User: The target is a bacterial DNA-binding transcriptional regulator of the ArsR family: MELLEYHAKALKELGHPARLAVYKRLSKAGYQGLPVGSLQKELGIPGSTLSHHLSALMAAGLVKQQRDGRTLFCIAQYDRFDALVAYLQDQCCADEQ

The starting binder is an antibody Fv: VH: QVQLQESGPGLVKPSETLSLTCTVSGFSLSGSWLHWVRQAPGKGLEWLGVITGRGSPGYNTPFTSRLTISVDTSKNQFSLKLSSVTAADTAVYYCARQGLVLNVHWGQGTLVTVSS VL: EIVLTQSPDFQSVTPKEKVTITCRASQSVEVLLHWYQQKPDQSPKLLIKHLDIRVSGIPSRFSGSGSGTDFTLTINSLEAEDAATYYCQQNYNGRVTFGQGTKLEIK

Modelled complex:
């Protein structure tokens, strides 16, 4: 997969208001992430809708889930997001003298 | 200017706890990932763990039972404690800061020797 | 754990020659592969981040490439000051590992 398509996939999935809200809330939580139930409650999103959005974010590498006992945590992938930002910033204004 | 400086005892006895502090300036702790990395003499770099400026730690698997990383925002410091040390823990210990877009800064490193 | 294996471990090189160092990951790290330079008694210095992005101030003779699990650092025209040990580093899923290092010396 070319770098353009790789990063375009992340932008595509973040370009939905609900998925952006999910990502932003998980980013605030840090390395610990949030239990999926807590995330659902805070955002007021139906469970099946949240599951669909999480699957899309996970397919883009922006979120992962990690089980700790009976609790499933959702965790934002900051380093993946950071690589997107780095890609967009690279070569900025390189044609200027 | 971003600065990181490791400090602590250069000699630690086997079975005791290795304790180091990294004193930082020139950046916001709340926007930083704060790492400990070590390097045994003549060997490669080994990641020990990380802590966010808000105190959320992550440890490399071999060290989860012996390693504690903590942060004290009031002193601009983050710390490492490694318990039950052996000669295998002799190394140069580095603290490092990771900022946004992988803007990284390293301390100069401090040699810690584990010996009777 | 993601293991990074570098090749070669050691290389003696003539100035102005092209140098290629490889890094192979035990599983995909996507674009989260970076390159460090370390000179004796100094802290590591980041050269290339996120596969192929040169850090500000790093000479253009350094470049990174690769995909999947196979990555390359290239020095297109070696300078004497490039004698150092080079490490690849990954941070996939918030965990860091380094390659074992490649030492470059000047003939």
């Amino acid at each position: 997969m070319e770098l353009l398509e790789y990063h375009a996939k992340a932008l595509k999935e973040l370009g939905h208001p609900a998925r952006l809200a999910v990502y932003k809330r998980l980013s605030k939580a840090g390395y610990q992430g949030l239990p999926v139930g807590s995330l659902q409650k805070e955002l007021g999103i139906p469970g099946s809708t949240l599951s669909h959005h999480l699957s899309a974010l996970m397919a883009a590498g922006l979120v992962k889930q990690q089980r700790d006992g009976r609790t499933l945590f959702c965790i934002a992938q900051y380093d993946r997001f950071d690589a997107l930002v780095a890609y967009l910033q690279d070569q900025c204004c390189a044609d200027e003298q | 200017q971003v600065q990181l400086q490791e400090s602590g005892p250069g000699l630690v006895k086997p079975s005791e706890t290795l304790s180091l502090t990294c004193t930082v300036s020139g950046f916001s702790l709340s926007g930083s990932w704060l790492h400990w990395v070590r390097q045994a003499p003549g060997k490669g770099l080994e990641w020990l763990g990380v802590i966010t400026g808000r105190g959320s730690p992550g440890y490399n698997t071999p060290f989860t039972s012996r390693l504690t990383i903590s942060v004290d925002t009031s002193k601009n410091q983050f710390s490492l404690k490694l318990s039950s040390v052996t000669a295998a823990d002799t190394a140069v210990y580095y603290c490092a800061r990771q900022g946004l877009v992988l803007n990284v800064h390293w301390g100069q490193g401090t040699l810690v020797t584990v010996s009777s | 754990e993601i293991v990074l294996t570098q090749s070669p471990d050691f290389q003696s090189v003539t100035p102005k020659e092209k140098v290629t160092i490889t890094c192979r990951a035990s599983q995909s790290v996507e674009v989260l592969l970076h390159w460090y330079q370390q000179k004796p008694d100094q802290s590591p210095k980041l050269l290339i981040k996120h596969l192929d992005i040169r850090v500000s101030g790093i000479p253009s003779r350094f470049s990174g490439s690769g995909s999947g699990t196979d990555f390359t650092l290239t020095i297109n025209s070696l300078e004497a000051e490039d004698a150092a040990t080079y490490y690849c580093q990954q941070n996939y899923n918030g965990r860091v590992t380094f390659g074992q290092g490649t030492k470059l010396e000047i003939k």

Where do they meet?

Advisor: The Fv covers target helix residues, including Leu3, Tyr6, Tyr78, Asp79, Asp82 and Ala86, along with Tyr31 in a loop and Lys64 on a strand. Binder positions are marked VH or VL and numbered sequentially along each chain; unmarked residue numbers belong to the target. All structures and effects on binding here are computed, not measured.

User: What happens to affinity on swapping VL glycine 94 to asparagine?

Advisor: The glycine, in CDR-L3, only grazes Asp79. Predicted affinity rises, and this mutant becomes the working design. The asparagine lies against Tyr31 and hydrogen-bonds to the backbone of Ala76 and Tyr78, which probably anchors the loop. Elsewhere, VH Ser56 gains a bond to the Tyr31 backbone and VL Tyr92 one to Lys64, while VH Leu100 leaves Tyr78.

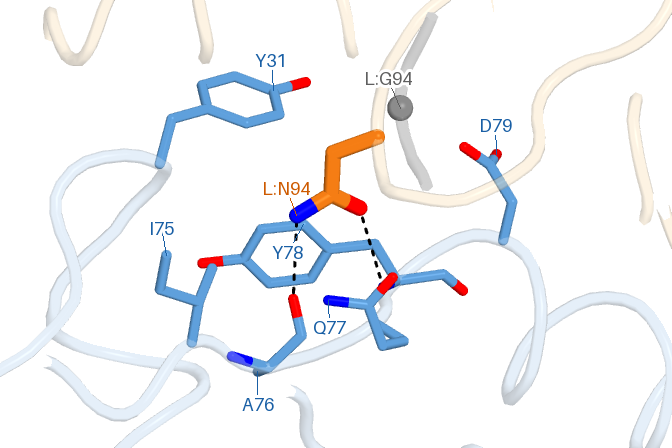
VL glycine 94 (gray) to asparagine (orange), with target Tyr31, Ala76, Tyr78 and their neighbours in blue. In every panel, a dashed line is a polar contact in that particular model; the description keeps to bonds found in a majority of the models.

User: How does VH glycine 58 to leucine stack up against that?

Advisor: This CDR-H2 glycine has little contact with Tyr31. The mutant comes out ahead in predicted binding and is kept. Leucine rests against Tyr31, likely supplying nonpolar surface that glycine lacks.

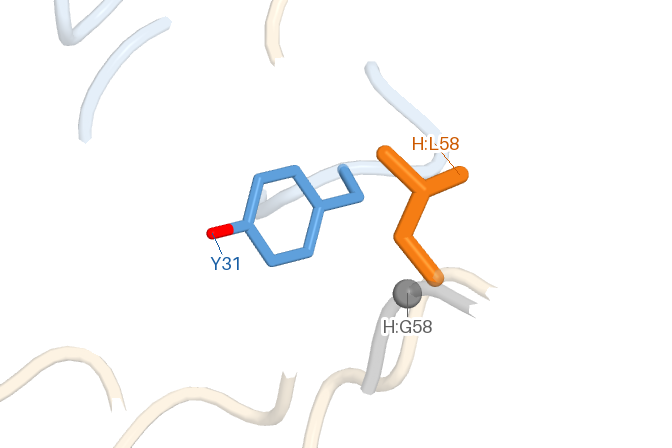
VH glycine 58 to leucine, beside target Tyr31.

User: Is VH proline 57 to threonine likely to strengthen binding?

Advisor: The proline, next door, just brushes Tyr31. The swap is predicted to be neutral, so proline stays. Threonine only skims Tyr31 and Gln32.

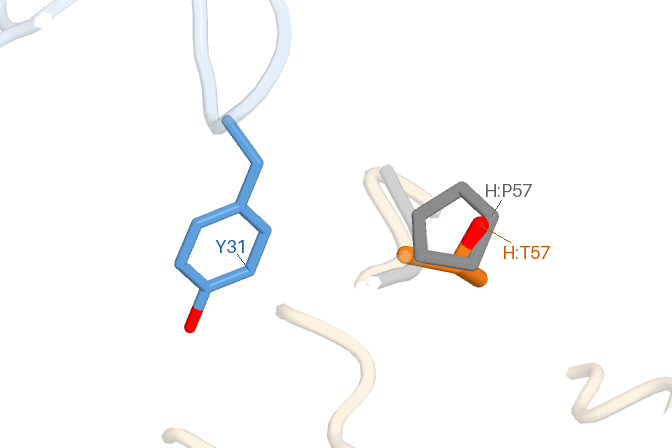
VH proline 57 to threonine, near target Tyr31.

User: What does VH leucine 100 to asparagine do to affinity?

Advisor: This CDR-H3 leucine hardly meets Asp82. Computed affinity holds steady, and leucine remains. Asparagine is just as detached, apparently finding no partner for its amide.

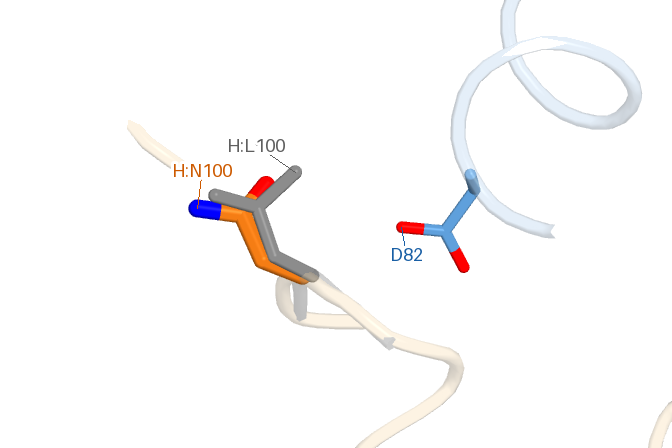
VH leucine 100 to asparagine, near target Asp82.

User: How does VH proline 57 to leucine compare with the working design?

Advisor: The proline sits at the fringe of Tyr31. The two designs are modelled as roughly level, so nothing changes. Leucine also stays at the fringe, and a new hydrogen bond from VH Trp33 to Tyr31 brings no evident benefit.

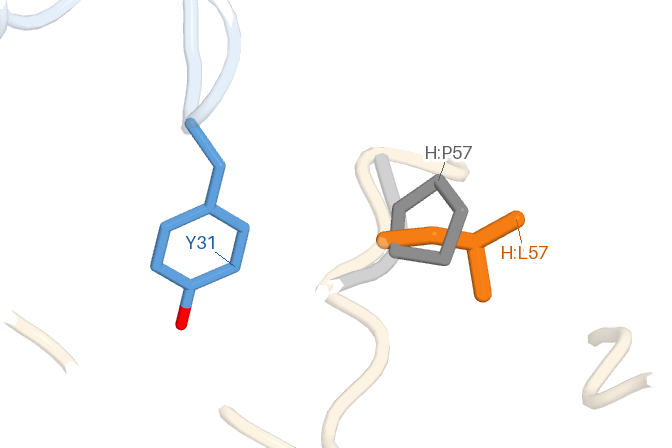
VH proline 57 to leucine, near target Tyr31.

User: Would VL asparagine 93 to leucine tighten binding?

Advisor: This CDR-L3 asparagine leans on Lys64 and bonds to Gln77 through both backbone and side chain. Predicted binding is far weaker, and the swap is dropped. The mutant has no reliable modelled placement, so its contacts are unknown. Leucine may simply suit these polar neighbours poorly.

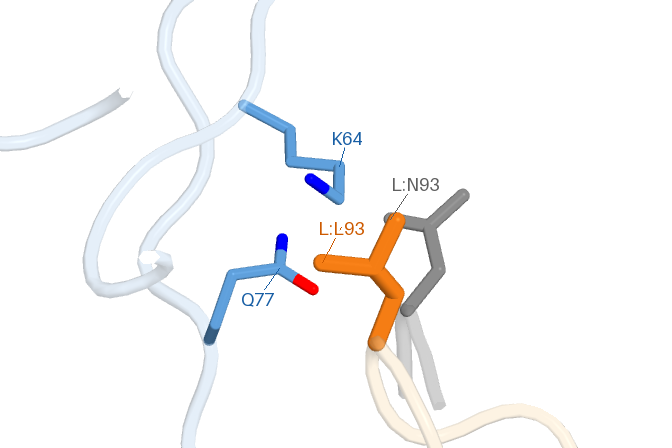
VL asparagine 93 to leucine, overlaid on the earlier design's pose, with target Lys64 and Gln77.

User: What happens with VH valine 101 to serine and VL valine 31 to isoleucine together?

Advisor: VH Val101, in CDR-H3, touches Val85 and Ala86, and its backbone bonds to Asp82. VL Val31, in CDR-L1, touches Leu3 and Tyr6. Predicted affinity rises, and both swaps carry forward. Serine trades the Val85 contact for a hydrogen bond to Gln89, while isoleucine keeps the same partners. This mutant alone cannot divide the credit.

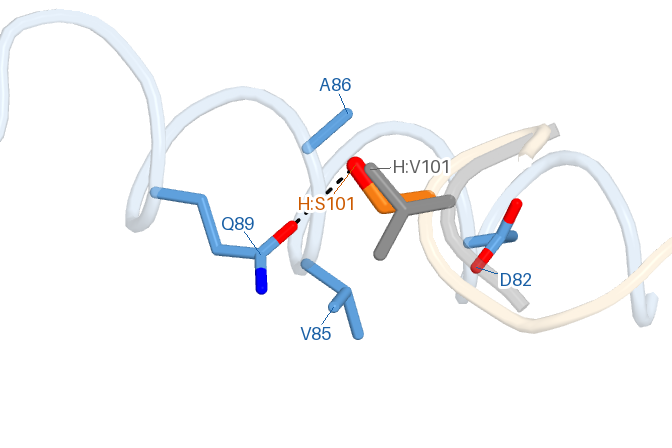
VH valine 101 to serine, with target Asp82, Val85, Ala86 and Gln89.

User: How does changing only VH serine 101 back to valine compare?

Advisor: The serine engages Asp82, Ala86 and Gln89. The mutant falls behind in predicted binding, so serine stays. Valine regains Val85 but loses Gln89, suggesting that reaching Gln89 matters more.

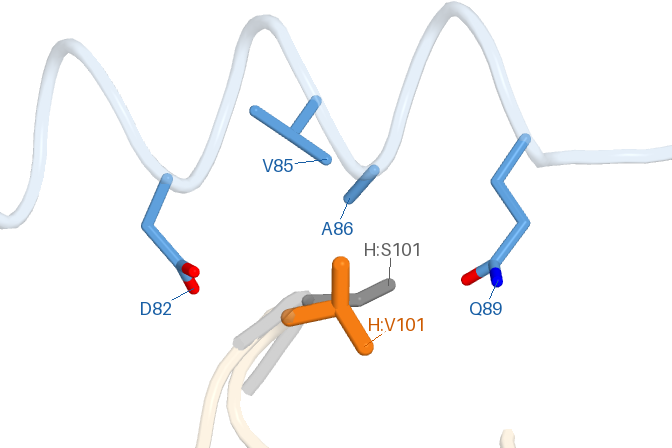
VH serine 101 to valine, with target Asp82, Val85, Ala86 and Gln89.

User: Is VL asparagine 94 to leucine likely to help?

Advisor: The asparagine touches Tyr31 and bonds to the backbone of Ala76 and Tyr78. The swap is expected to weaken binding and is set aside. Leucine fits against Tyr31, Gln77 and Tyr78, but its side chain cannot hydrogen-bond, which is the probable cost. VH Ser56 also loses its bond to Tyr31, though VH Leu100 picks up Val85.

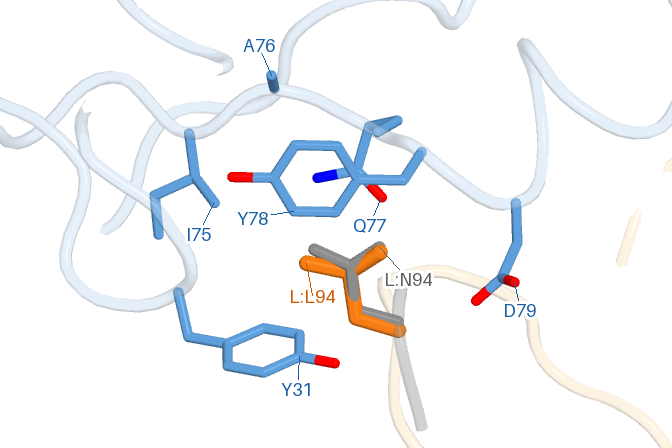
VL asparagine 94 to leucine, with target Tyr31 and Ile75 through Asp79.

User: What does VH proline 57 to leucine do in the current working design?

Advisor: The proline still only grazes Tyr31. Predicted affinity is about unchanged, and proline is retained. Leucine adds no real contact, although VH Trp33 bonds to Tyr31 and the VL Asn93 backbone to Gln77.

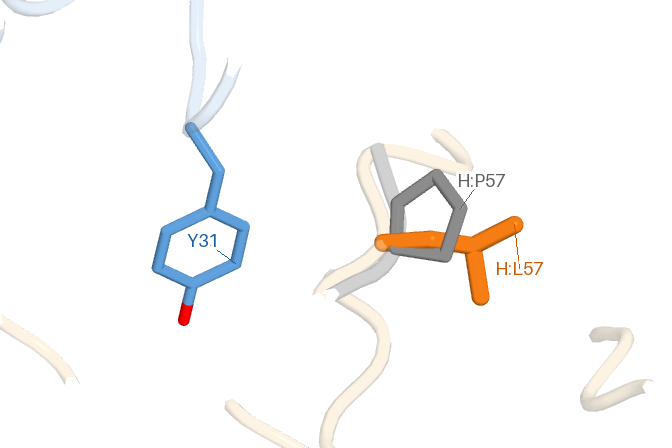
VH proline 57 to leucine, beside target Tyr31.

User: How does VL tyrosine 92 to phenylalanine stack up?

Advisor: This CDR-L3 tyrosine lies against Lys64 and hydrogen-bonds to it. Predicted binding is roughly level, and tyrosine stays. Phenylalanine makes no lasting target contact, and VL Asn93 loses a bond to Gln77, so these interactions seem dispensable. That bond alone is therefore unlikely to explain the large drop with VL Leu93.

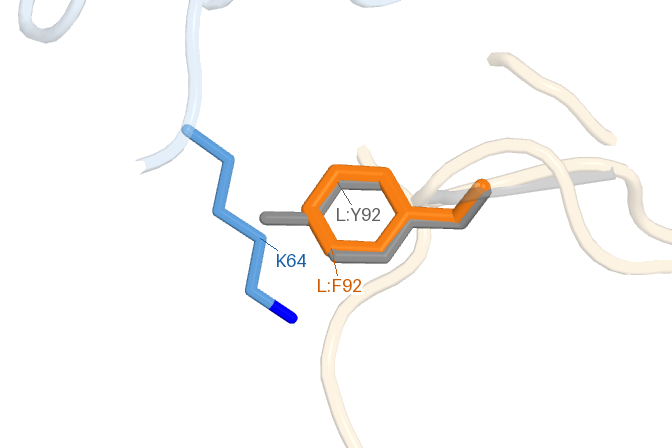
VL tyrosine 92 to phenylalanine, near target Lys64.

User: Should VH leucine 58 to phenylalanine strengthen binding?

Advisor: The leucine rests on Tyr31. The prediction is weaker binding, so leucine is kept. Phenylalanine meets Tyr31 too, and the contacts do not explain the loss; its rigid ring may fit less well.

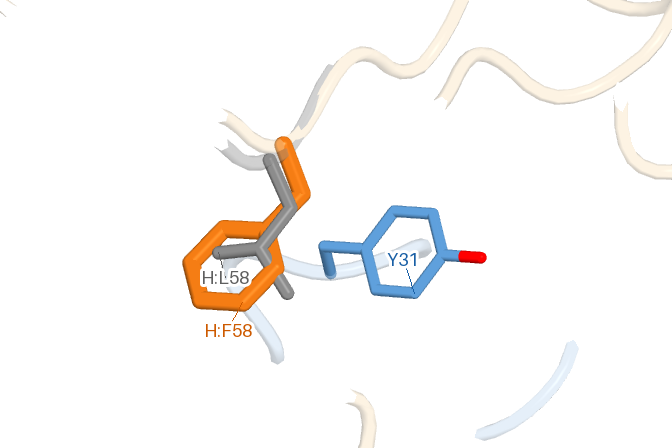
VH leucine 58 to phenylalanine, beside target Tyr31.

User: What happens to affinity with VL lysine 49 to arginine plus VL tyrosine 92 to arginine?

Advisor: The lysine, a framework residue, scarcely reaches Ala86, while the tyrosine engages Lys64. Predicted affinity falls sharply, and neither swap is kept. No dependable bound arrangement emerges. Arginine near Lys64 could cause charge repulsion, but either swap might be responsible.

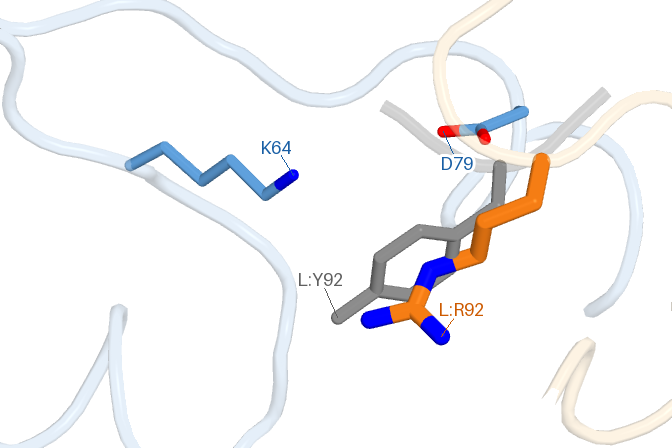
VL tyrosine 92 to arginine, with target Lys64 and Asp79.

User: Where does VH valine 50 to leucine stand against the working design?

Advisor: This CDR-H2 valine sits against Tyr31. The mutant trails in computed binding and is dropped. Leucine keeps that contact and VH Trp33 gains a bond to Tyr31, but VH Ser56 loses its bond to the Tyr31 backbone. The extra bulk may disturb the fit there.

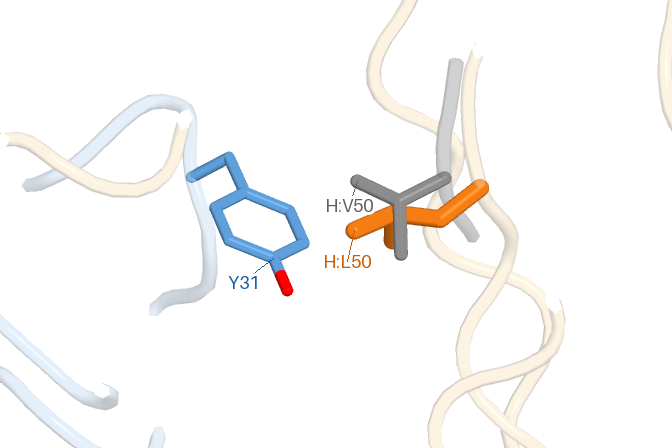
VH valine 50 to leucine, beside target Tyr31.

User: Is VH glycine 99 to histidine likely to improve binding?

Advisor: This CDR-H3 glycine is only just in reach of Asp82. The predicted effect is neutral, and glycine remains. Histidine, despite its size, engages Asp82 no further.

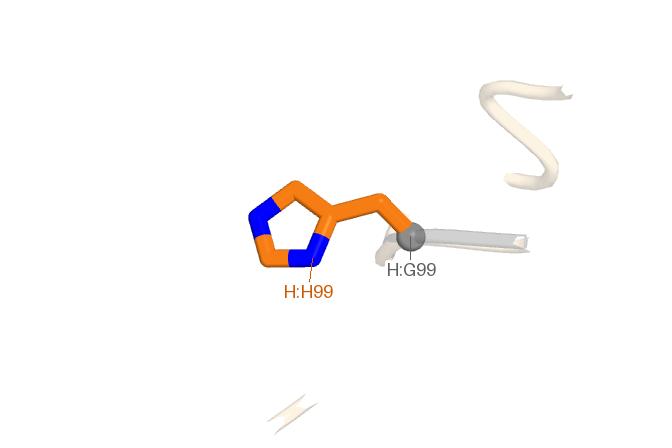
VH glycine 99 to histidine, with no target residue near enough to draw.

User: How does affinity respond to VH tryptophan 33 to histidine?

Advisor: In the working design, this CDR-H1 tryptophan leans on Tyr78. Predicted affinity rises, and the swap is adopted. Histidine touches both Tyr78 and Tyr31 and hydrogen-bonds to Tyr31, while VH Leu100 gains Val85. The smaller ring plausibly fits the two tyrosines better, since tryptophan bonds to Tyr31 in other mutants without a gain.

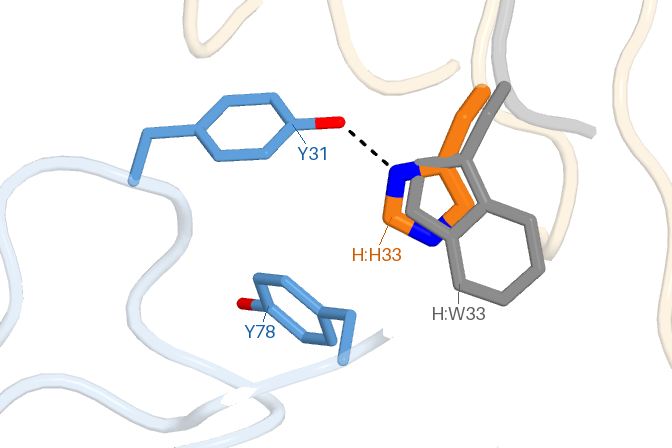
VH tryptophan 33 to histidine, with target Tyr31 and Tyr78.

User: How does VH serine 101 to isoleucine compare?

Advisor: The serine touches Ala86 and bonds to Gln89 and, through its backbone, Asp82. Modelled binding is about level, so serine stays. Isoleucine keeps the backbone bond and lies against Val85, Ala86 and Gln89, while VH Leu100 loses Val85. Serine and isoleucine both reach Gln89, unlike valine, so either polar or nonpolar contact there may serve.

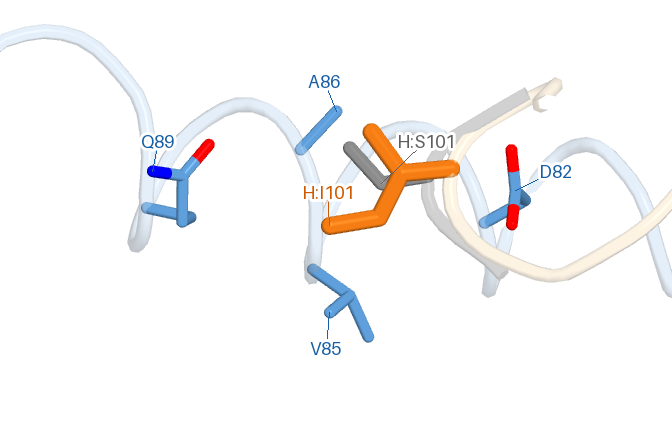
VH serine 101 to isoleucine, with target Asp82, Val85, Ala86 and Gln89.

User: Which design is best overall?

Advisor: The one carrying VH His33, Leu58 and Ser101 with VL Ile31 and Asn94, which is predicted to bind far better than the start and has a confidently modelled interface: VH: QVQLQESGPGLVKPSETLSLTCTVSGFSLSGSHLHWVRQAPGKGLEWLGVITGRGSPLYNTPFTSRLTISVDTSKNQFSLKLSSVTAADTAVYYCARQGLSLNVHWGQGTLVTVSS VL: EIVLTQSPDFQSVTPKEKVTITCRASQSVEILLHWYQQKPDQSPKLLIKHLDIRVSGIPSRFSGSGSGTDFTLTINSLEAEDAATYYCQQNYNNRVTFGQGTKLEIK

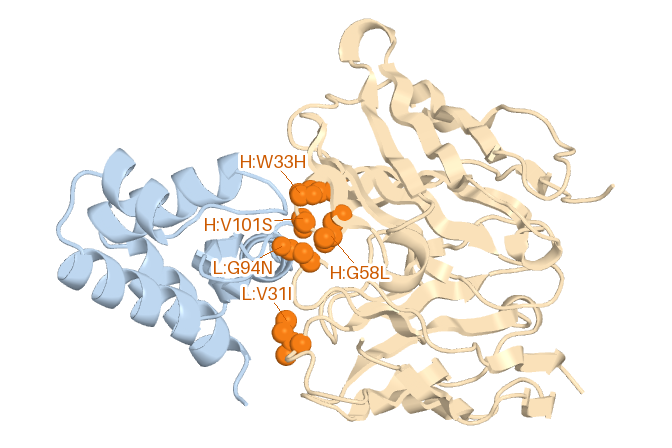
The whole final complex, with the target pale blue, the binder pale orange and side chains that differ from the start as orange spheres.

User: What does this target want from a binder?

Advisor: The predictions favor a close fit around Tyr31, built from moderately sized side chains: VH His33, Val50, Thr52 and Leu58. Beside them, VL Asn94 offers an amide to the target's backbone. Asp79 takes hydrogen bonds from VH Gln98 and VL Asn91, and Asp82 from the CDR-H3 backbone and VL His50. VH position 101 does best with a side chain that reaches Gln89, and nonpolar VL Ile31 covers Leu3 and Tyr6, though its separate benefit is unknown.

The predictions disfavor extra bulk at VH positions 50 and 58, leucine in place of VL Asn93 or Asn94, and the paired arginines at VL positions 49 and 92. The swaps tried at VH positions 57, 99 and 100, where contact is marginal, leave expected binding about the same.